Q: The target is a bacterial phage tail collar domain-containing protein: MEAYIGTIQLFAGNYAPKDWAFCDGKLLNIRGNEAIFSIIGTQYGGDGHTTFALPNLPNVGDTRYIFCMVGIYPPRE

The starting antibody Fv, numbered sequentially along each chain, is: VH: QVQLQQSGADLVRPGASVKLSCTASGFSIINYYIHWVKQRPEQGLEWIGRILAGDGDTKYAPKFQDKATLTADTSSNTAYLQLSSLTSEDTAVYYCGRLEIQQSWGQGTTLTVSS VL: DIVMTQSQKLMSTSVGDRVSITCKASQIVSFDLAWYQQKPGQSPKPLIYLASFRNTGVPDRFTGSGSGTDFTLTINNVQSDDLADYFCLQTYGAPVTFGAGTKLELK

Backbone model:
Amino acid sequence: MEAYIGTIQLFAGNYAPKDWAFCDGKLLNIRGNEAIFSIIGTQYGGDGHTTFALPNLPNVGDTRYIFCMVGIYPPRE
Amino acid sequence: QVQLQQSGADLVRPGASVKLSCTASGFSIINYYIHWVKQRPEQGLEWIGRILAGDGDTKYAPKFQDKATLTADTSSNTAYLQLSSLTSEDTAVYYCGRLEIQQSWGQGTTLTVSS
Amino acid sequence: DIVMTQSQKLMSTSVGDRVSITCKASQIVSFDLAWYQQKPGQSPKPLIYLASFRNTGVPDRFTGSGSGTDFTLTINNVQSDDLADYFCLQTYGAPVTFGAGTKLELK
Repeated sequence: MEAYIGTIQLFAGNYAPKDWAFCDGKLLNIRGNEAIFSIIGTQYGGDGHTTFALPNLPNVGDTRYIFCMVGIYPPRE
Repeated sequence: QVQLQQSGADLVRPGASVKLSCTASGFSIINYYIHWVKQRPEQGLEWIGRILAGDGDTKYAPKFQDKATLTADTSSNTAYLQLSSLTSEDTAVYYCGRLEIQQSWGQGTTLTVSS
Repeated sequence: DIVMTQSQKLMSTSVGDRVSITCKASQIVSFDLAWYQQKPGQSPKPLIYLASFRNTGVPDRFTGSGSGTDFTLTINNVQSDDLADYFCLQTYGAPVTFGAGTKLELK
């Protein structure tokens, strides 16, 4: 686990790696995902009370963006 | 279940050094900061500093920059607070904690500095 | 440094009442605000994280609200067990800073 939570990369596989999710704009419950919510808030959607959304990023050719769901909690200055 | 277990109470002489420990379970200190906080009797909490064991990133409050040294051992999932050149002003309860999401506090370690 | 101000040092109340404890940050801290309770001789007990979410085991009568700079902890239907000191803290920036506390006592 070397990536920061919220890191986005292109990935060539057809399923997301363990602890990563595709950036498909899915709504997530804040409970159980509090670390992610504290980092990205509702800037990509959701109501900010129960839900928030992952970024919705288009594929680059046959590759897809993946979002780090579990990793290092990123420091703030 | 997130838990932080701290070392037991300590009685030390002025001028000595002490090393307090904090062992985490339910999360990895590689991924989350361990914070250290001082509380003197009937007073509020003072932040000493934080450490992220994964990259060795440390930060100290200015008051504690020459007093405290934060280290960690990732293999035992344990953070340490070393206090140097002890005086009676260092007599306090010391807490470790994960503070950013759901808070989790250790049970506290009482340090007494006495002749 | 971000200063956390709890303007109420002492609040007197009665069992069954509703109490609101305020905390103001000297600059925006977004939702990175927590509340904890502390009784004499005990370690801090977490109550609220991310300004409004209750920690596990915290009764529904404790609610947190606010964002940015102005935050409130509300205790509905105060019980005698709620007599304690209440503190806010922010983790938006280092150093982590704490409010000076609000003591809740019975009339």

All structures and outcomes here are computed, with no experiment behind them.

What do heavy p.Ile30Val and light p.Tyr49Ile do?

A: They bring a large predicted loss, with no reliable pose. Heavy Ile30 only grazes target Ile72, whereas light Tyr49 packs against and hydrogen-bonds to target Glu34. Isoleucine cannot make that bond, which may contribute.

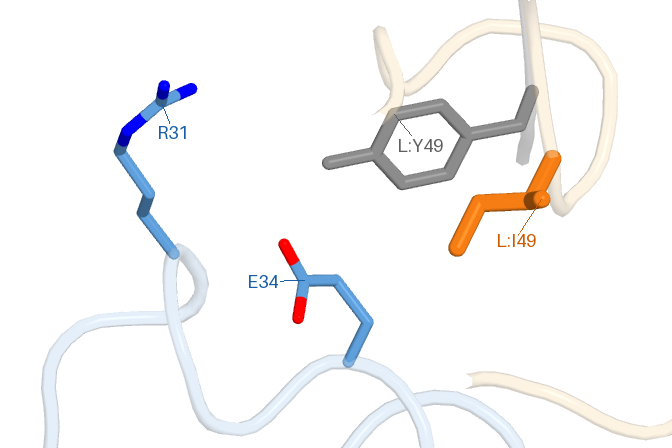
Light p.Tyr49Ile near target Arg31 and Glu34, with the old side chain gray, the new orange and the target blue. Only one of the repeated predictions is pictured each time, with dashes for its possible hydrogen bonds; the text counts only contacts that most of the models share.

Q: And light p.Phe53Asp with light p.Arg54Leu?

A: The predicted effect is strongly negative, and the placement becomes uncertain. Light Arg54 just brushes target Arg31, but light Phe53 rests on target Ile30, a greasy surface that probably suits aspartate poorly.

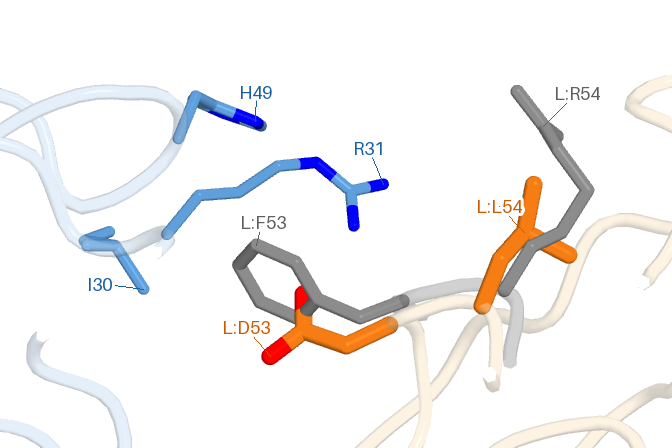
Light p.Phe53Asp and p.Arg54Leu, laid onto the earlier pose, near target Ile30, Arg31 and His49.

Q: How about heavy p.Asn31Arg with light p.Gly93Ser?

A: This is a predicted gain and becomes the best design so far. In CDR-H1, arginine keeps asparagine's packing on target Gly71 and Ile72 and its backbone hydrogen bond to Tyr73, and adds a salt bridge to target Glu2. Light Ser93 merely skims target Arg76, so the bridge is the likelier cause, though neither swap is isolated.

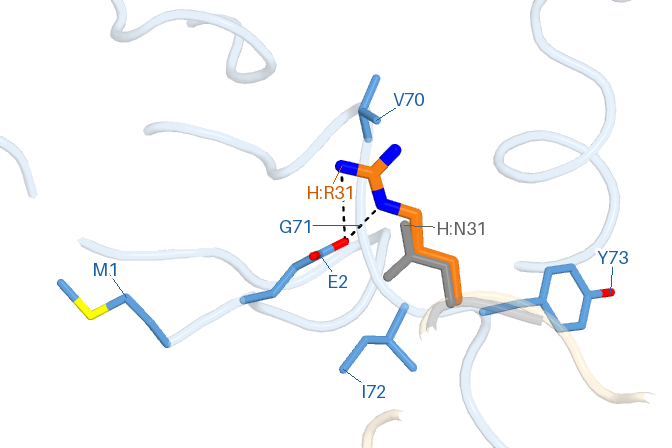
Heavy p.Asn31Arg near target Glu2, Gly71, Ile72 and Tyr73.

Q: What follows from heavy p.Arg31Glu and light p.Phe53Glu?

A: Binding is far less likely, by the model, which finds no dependable pose. Glutamate at heavy 31 would presumably repel target Glu2, while at light 53 it replaces a ring lying against target Ile30 and Arg31.

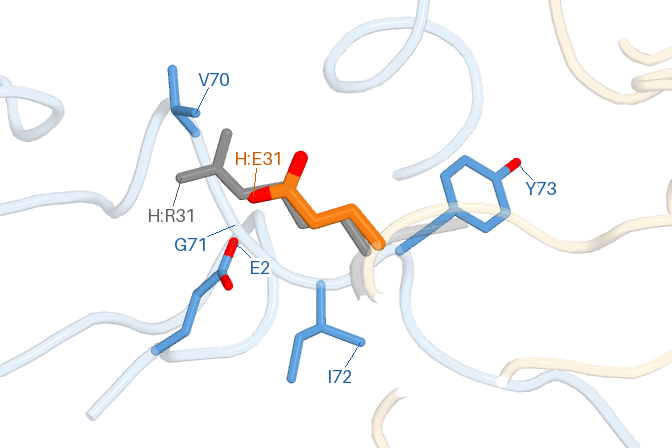
Heavy p.Arg31Glu near target Glu2 and Ile72.

Q: Take heavy p.Arg31Phe with heavy p.Leu52Phe.

A: The pair is predicted to be very damaging, leaving the complex unresolved. Phenylalanine cannot form a salt bridge with target Glu2, and a ring may crowd the spot where heavy Leu52 meets target Ile72.

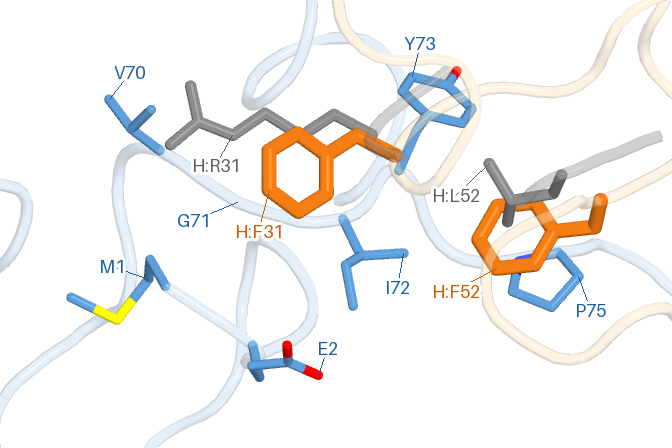
Heavy p.Arg31Phe and p.Leu52Phe near target Glu2, Ile72 and Pro75.

Q: What about heavy p.Arg50Leu and light p.Tyr49Arg?

A: The predicted effect is negative. Heavy 50 loses its hydrogen bond to the backbone of target Arg76, and light Tyr92's backbone bond to that residue goes too. Light Arg49 forms a salt bridge with target Glu34 but sits near target Arg31, where like charges may offset the benefit.

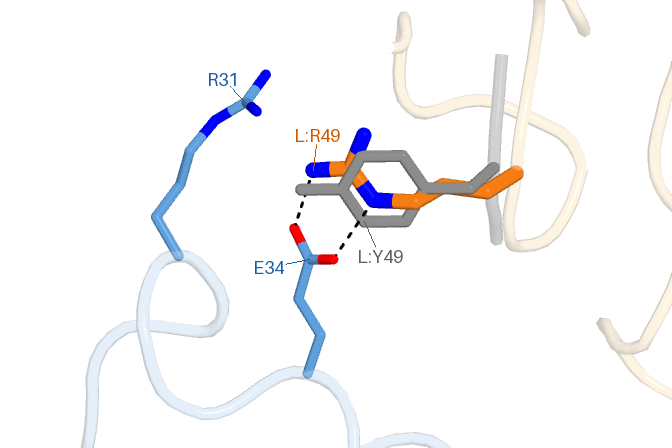
Light p.Tyr49Arg near target Arg31 and Glu34.

Q: Suppose heavy p.Arg50Leu comes with heavy p.Arg31Asp.

A: That gives a large predicted loss and no trustworthy pose. The previous variant keeps a pose with heavy Leu50, so suspicion falls on the aspartate, which would face the equally negative target Glu2.

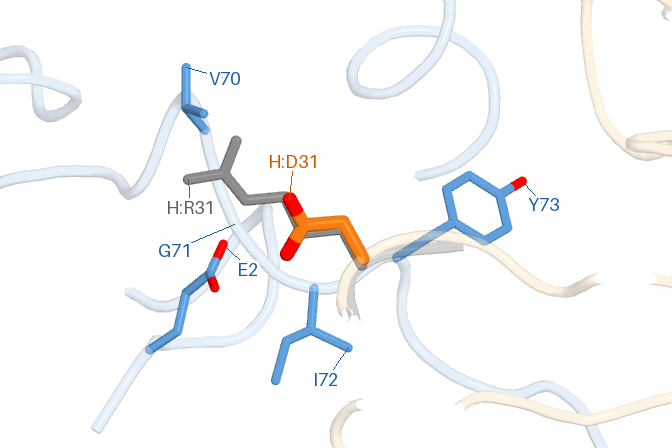
Heavy p.Arg31Asp near target Glu2 and Ile72.

Q: How do heavy p.Asp55Ile and light p.Tyr92Trp fare?

A: They are predicted to be highly advantageous, and this variant is now the best design so far. In CDR-H2, position 55 trades a hydrogen bond to target Tyr4 for packing on Tyr4 and Pro75, and heavy Leu52 also reaches that proline. Light Trp92 keeps tyrosine's packing and backbone bond with target Arg76. Covering a nonpolar patch plausibly helps, though the larger ring may share the credit.

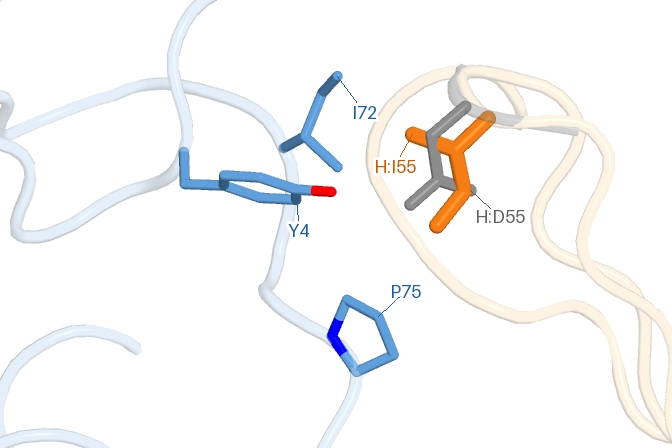
Heavy p.Asp55Ile near target Tyr4, Ile72 and Pro75.

Q: And heavy p.Arg31Lys with heavy p.Ile101Val?

A: The model makes binding much less likely. Lysine keeps the salt bridge to target Glu2 but no longer packs against it. In CDR-H3, valine still touches target Glu34, Ala35 and Tyr73, while light Tyr49 loses a hydrogen bond to target Arg31. The shorter side chains may fit less snugly.

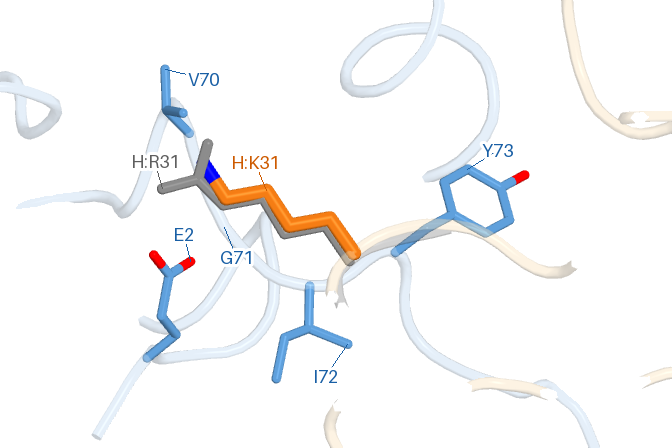
Heavy p.Arg31Lys near target Glu2 and Gly71.

Q: What if heavy p.Arg31Lys accompanies heavy p.Asp57Ser?

A: The predicted loss is large. Lysine retains all of arginine's contacts, heavy 57 gives up a faint touch on target Pro75, and light Arg54 loses a backbone hydrogen bond to target Arg31. These small changes do not explain the drop.

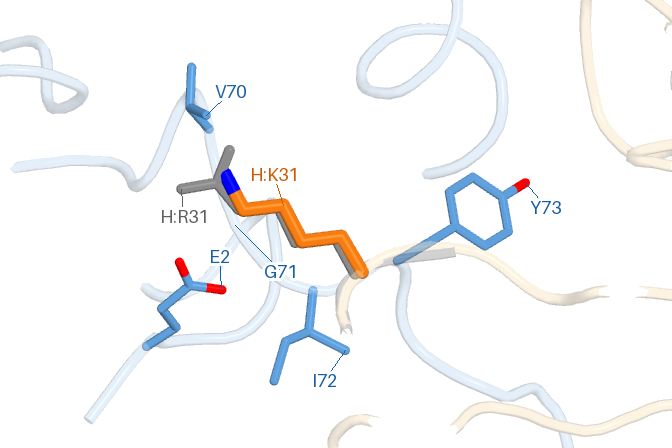
Heavy p.Arg31Lys near target Glu2 and Ile72.

Q: And heavy p.Arg31Lys with light p.Phe31Leu?

A: This is predicted to be damaging. Lysine here loses target Glu2 altogether. In CDR-L1, phenylalanine lies against Phe37 and Ser38 on a target helix, whereas leucine scarcely reaches Phe37. Either loss could matter.

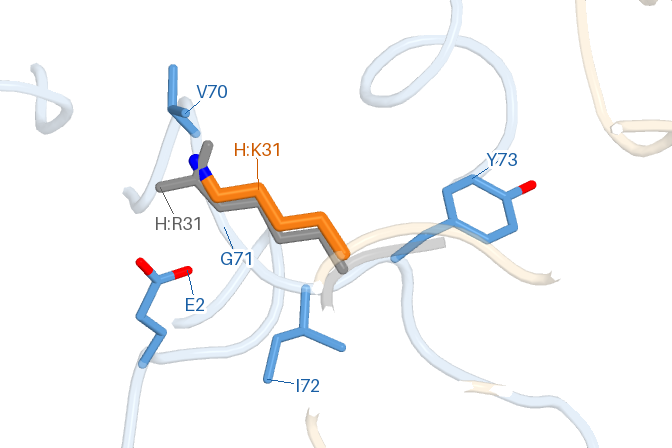
Heavy p.Arg31Lys near target Glu2 and Tyr73.

Q: What comes of heavy p.Tyr33Trp and heavy p.Glu100Ala?

A: A strongly negative predicted effect. Tryptophan still packs on target Pro75, and alanine on target Tyr73, but light Tyr49 and Arg54 lose their hydrogen bonds to target Arg31. The altered bulk may shift the fit, though the contacts give no clear cause.

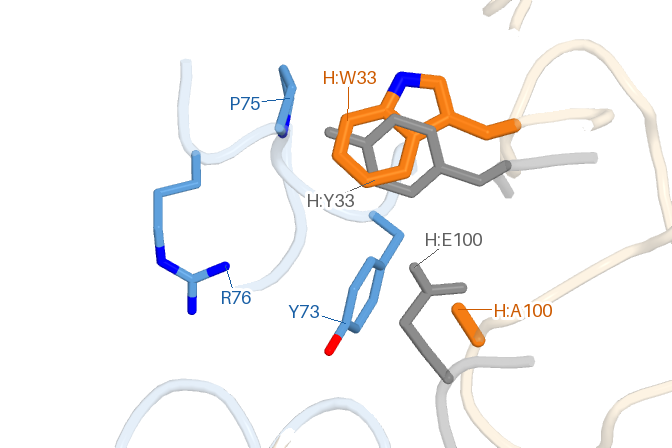
Heavy p.Tyr33Trp and p.Glu100Ala near target Tyr73, Pro75 and Arg76.

Q: Consider heavy p.Arg31Ile with heavy p.Ile55Asp.

A: The variant is far less likely to bind, by the model, and has no convincing placement. It removes the charge that pairs with target Glu2 and returns an acid to the patch at target Tyr4 and Pro75, probably weakening both sites.

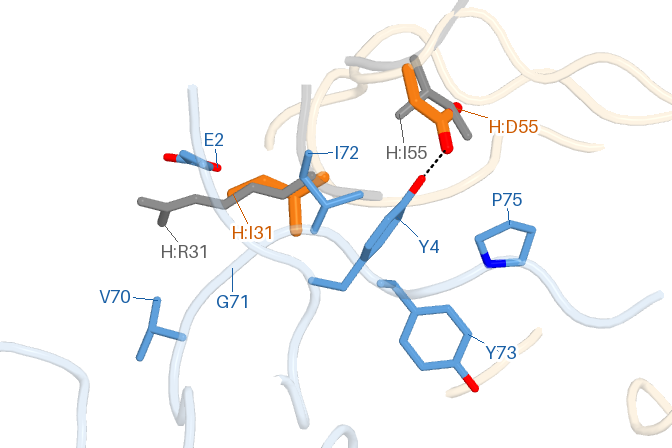
Heavy p.Arg31Ile and p.Ile55Asp near target Glu2, Tyr4 and Pro75.

Q: How does heavy p.Arg31Lys do with heavy p.Leu52Phe?

A: It is predicted to be severely damaging, with the pose in doubt. The other heavy Lys31 variants keep a pose and both heavy Phe52 variants lack one, suggesting that the ring fits badly against target Ile72 and Pro75.

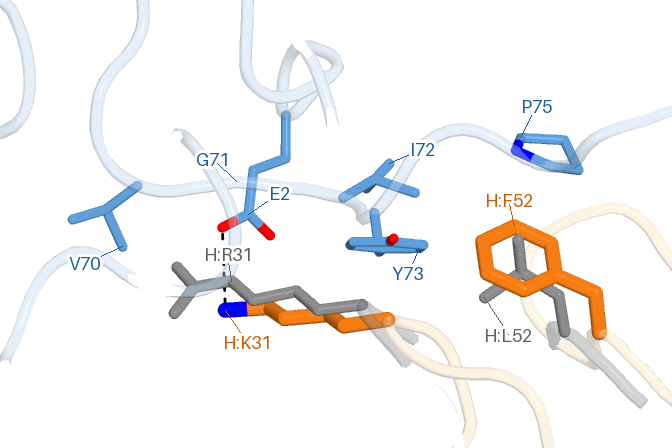
Heavy p.Arg31Lys and p.Leu52Phe near target Glu2, Ile72 and Pro75.

Q: What about heavy p.Leu52Arg and light p.Phe31Trp?

A: They give a large predicted loss. Arginine exchanges leucine's packing for a hydrogen bond to the backbone of target Tyr73. Heavy Tyr33 and Ile55 both lose target Pro75, and Ile55 also loses target Tyr4. Light Trp31 keeps target Phe37 but not Ser38. The new polar contacts, including heavy Gln102 to target Glu34, apparently cannot replace the nonpolar cluster.

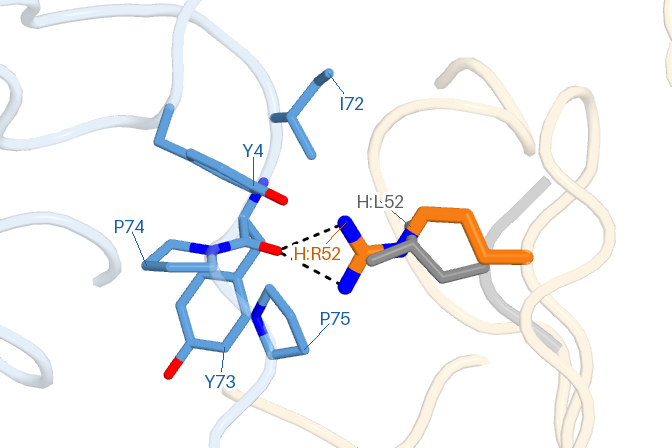
Heavy p.Leu52Arg near target Tyr4, Ile72, Tyr73 and Pro75.

Q: And heavy p.Ile30Thr with heavy p.Tyr33Met?

A: The predicted effect is positive, making this the best design so far. Threonine stays marginal, brushing target Ile72 but no longer Glu2. Methionine packs on target Pro75 as tyrosine does, perhaps adapting better than a rigid ring. Light Leu50 gains target Phe37, yet light Asp32's salt bridge to target Arg76 disappears, as do the hydrogen bonds from light Tyr49 and Arg54 to target Arg31. Those bonds therefore seem dispensable, and the gain is only partly explained.

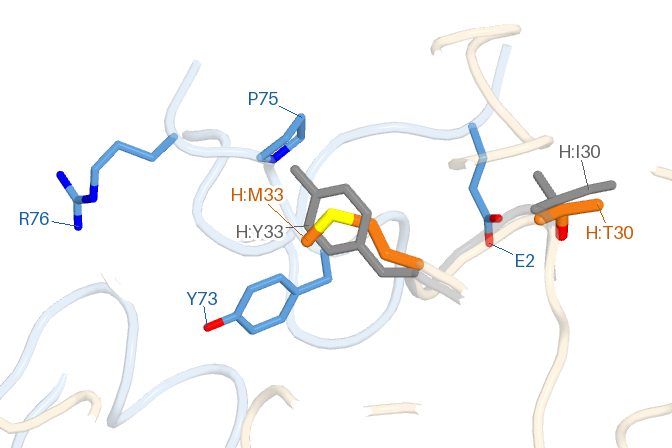
Heavy p.Tyr33Met and p.Ile30Thr near target Glu2, Tyr73 and Pro75.

Q: What do heavy p.Asp57Asn and light p.Ser93Arg do?

A: They are predicted to be tolerated, with about no change, and are not kept. Heavy 57 loses a glancing contact with target Glu77, and light 93 its hydrogen bond there. Light Asp32 and Tyr49 regain their bonds to target Arg76 and Arg31. Light Leu50 trades target Ser38 for Glu34, and light Phe53 leaves target Phe37. These shifts may cancel out.

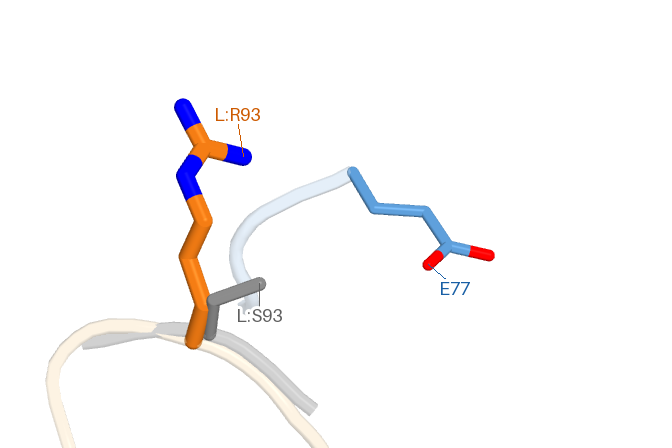
Light p.Ser93Arg near target Glu77.

Q: Which design is best overall?

A: The one carrying heavy p.Ile30Thr, p.Asn31Arg, p.Tyr33Met and p.Asp55Ile, with light p.Tyr92Trp and p.Gly93Ser. By the model, it has a confident interface and is far more likely to bind than the start.

Its sequence is: VH: QVQLQQSGADLVRPGASVKLSCTASGFSITRYMIHWVKQRPEQGLEWIGRILAGIGDTKYAPKFQDKATLTADTSSNTAYLQLSSLTSEDTAVYYCGRLEIQQSWGQGTTLTVSS VL: DIVMTQSQKLMSTSVGDRVSITCKASQIVSFDLAWYQQKPGQSPKPLIYLASFRNTGVPDRFTGSGSGTDFTLTINNVQSDDLADYFCLQTWSAPVTFGAGTKLELK

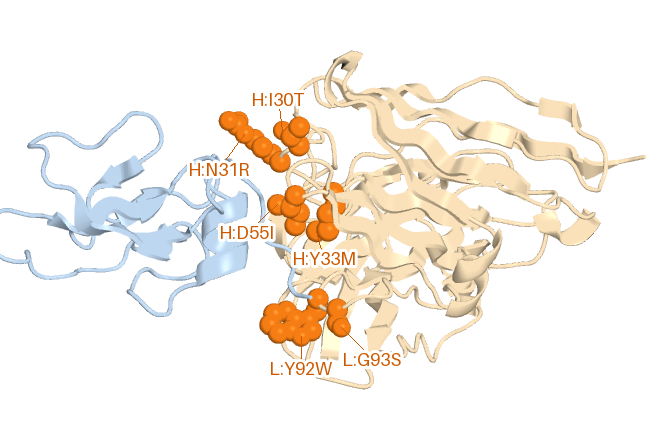
The whole final complex, with the target pale blue, the binder pale orange and side chains that differ from the start as orange spheres.

Q: What does this target want from a binder?

A: With the caveat that every swap comes paired with another, the predictions favor arginine at heavy 31, reaching target Glu2 while its backbone bonds to Tyr73. They favor nonpolar, nonaromatic side chains at heavy 33, 52 and 55, which together cover target Tyr4, Ile72 and Pro75, and isoleucine at heavy 101 against target Glu34, Ala35 and Tyr73.

On the light chain, they favor rings: Tyr49 hydrogen-bonding to target Glu34, Phe31 and Phe53 around target Phe37 and Ile30, and Trp92 against target Arg76. Heavy 57 and light 93 appear more forgiving.

They argue against acids at heavy 31, heavy 55 or light 53, phenylalanine or arginine at heavy 52, and assuming that lysine can stand in for arginine at heavy 31.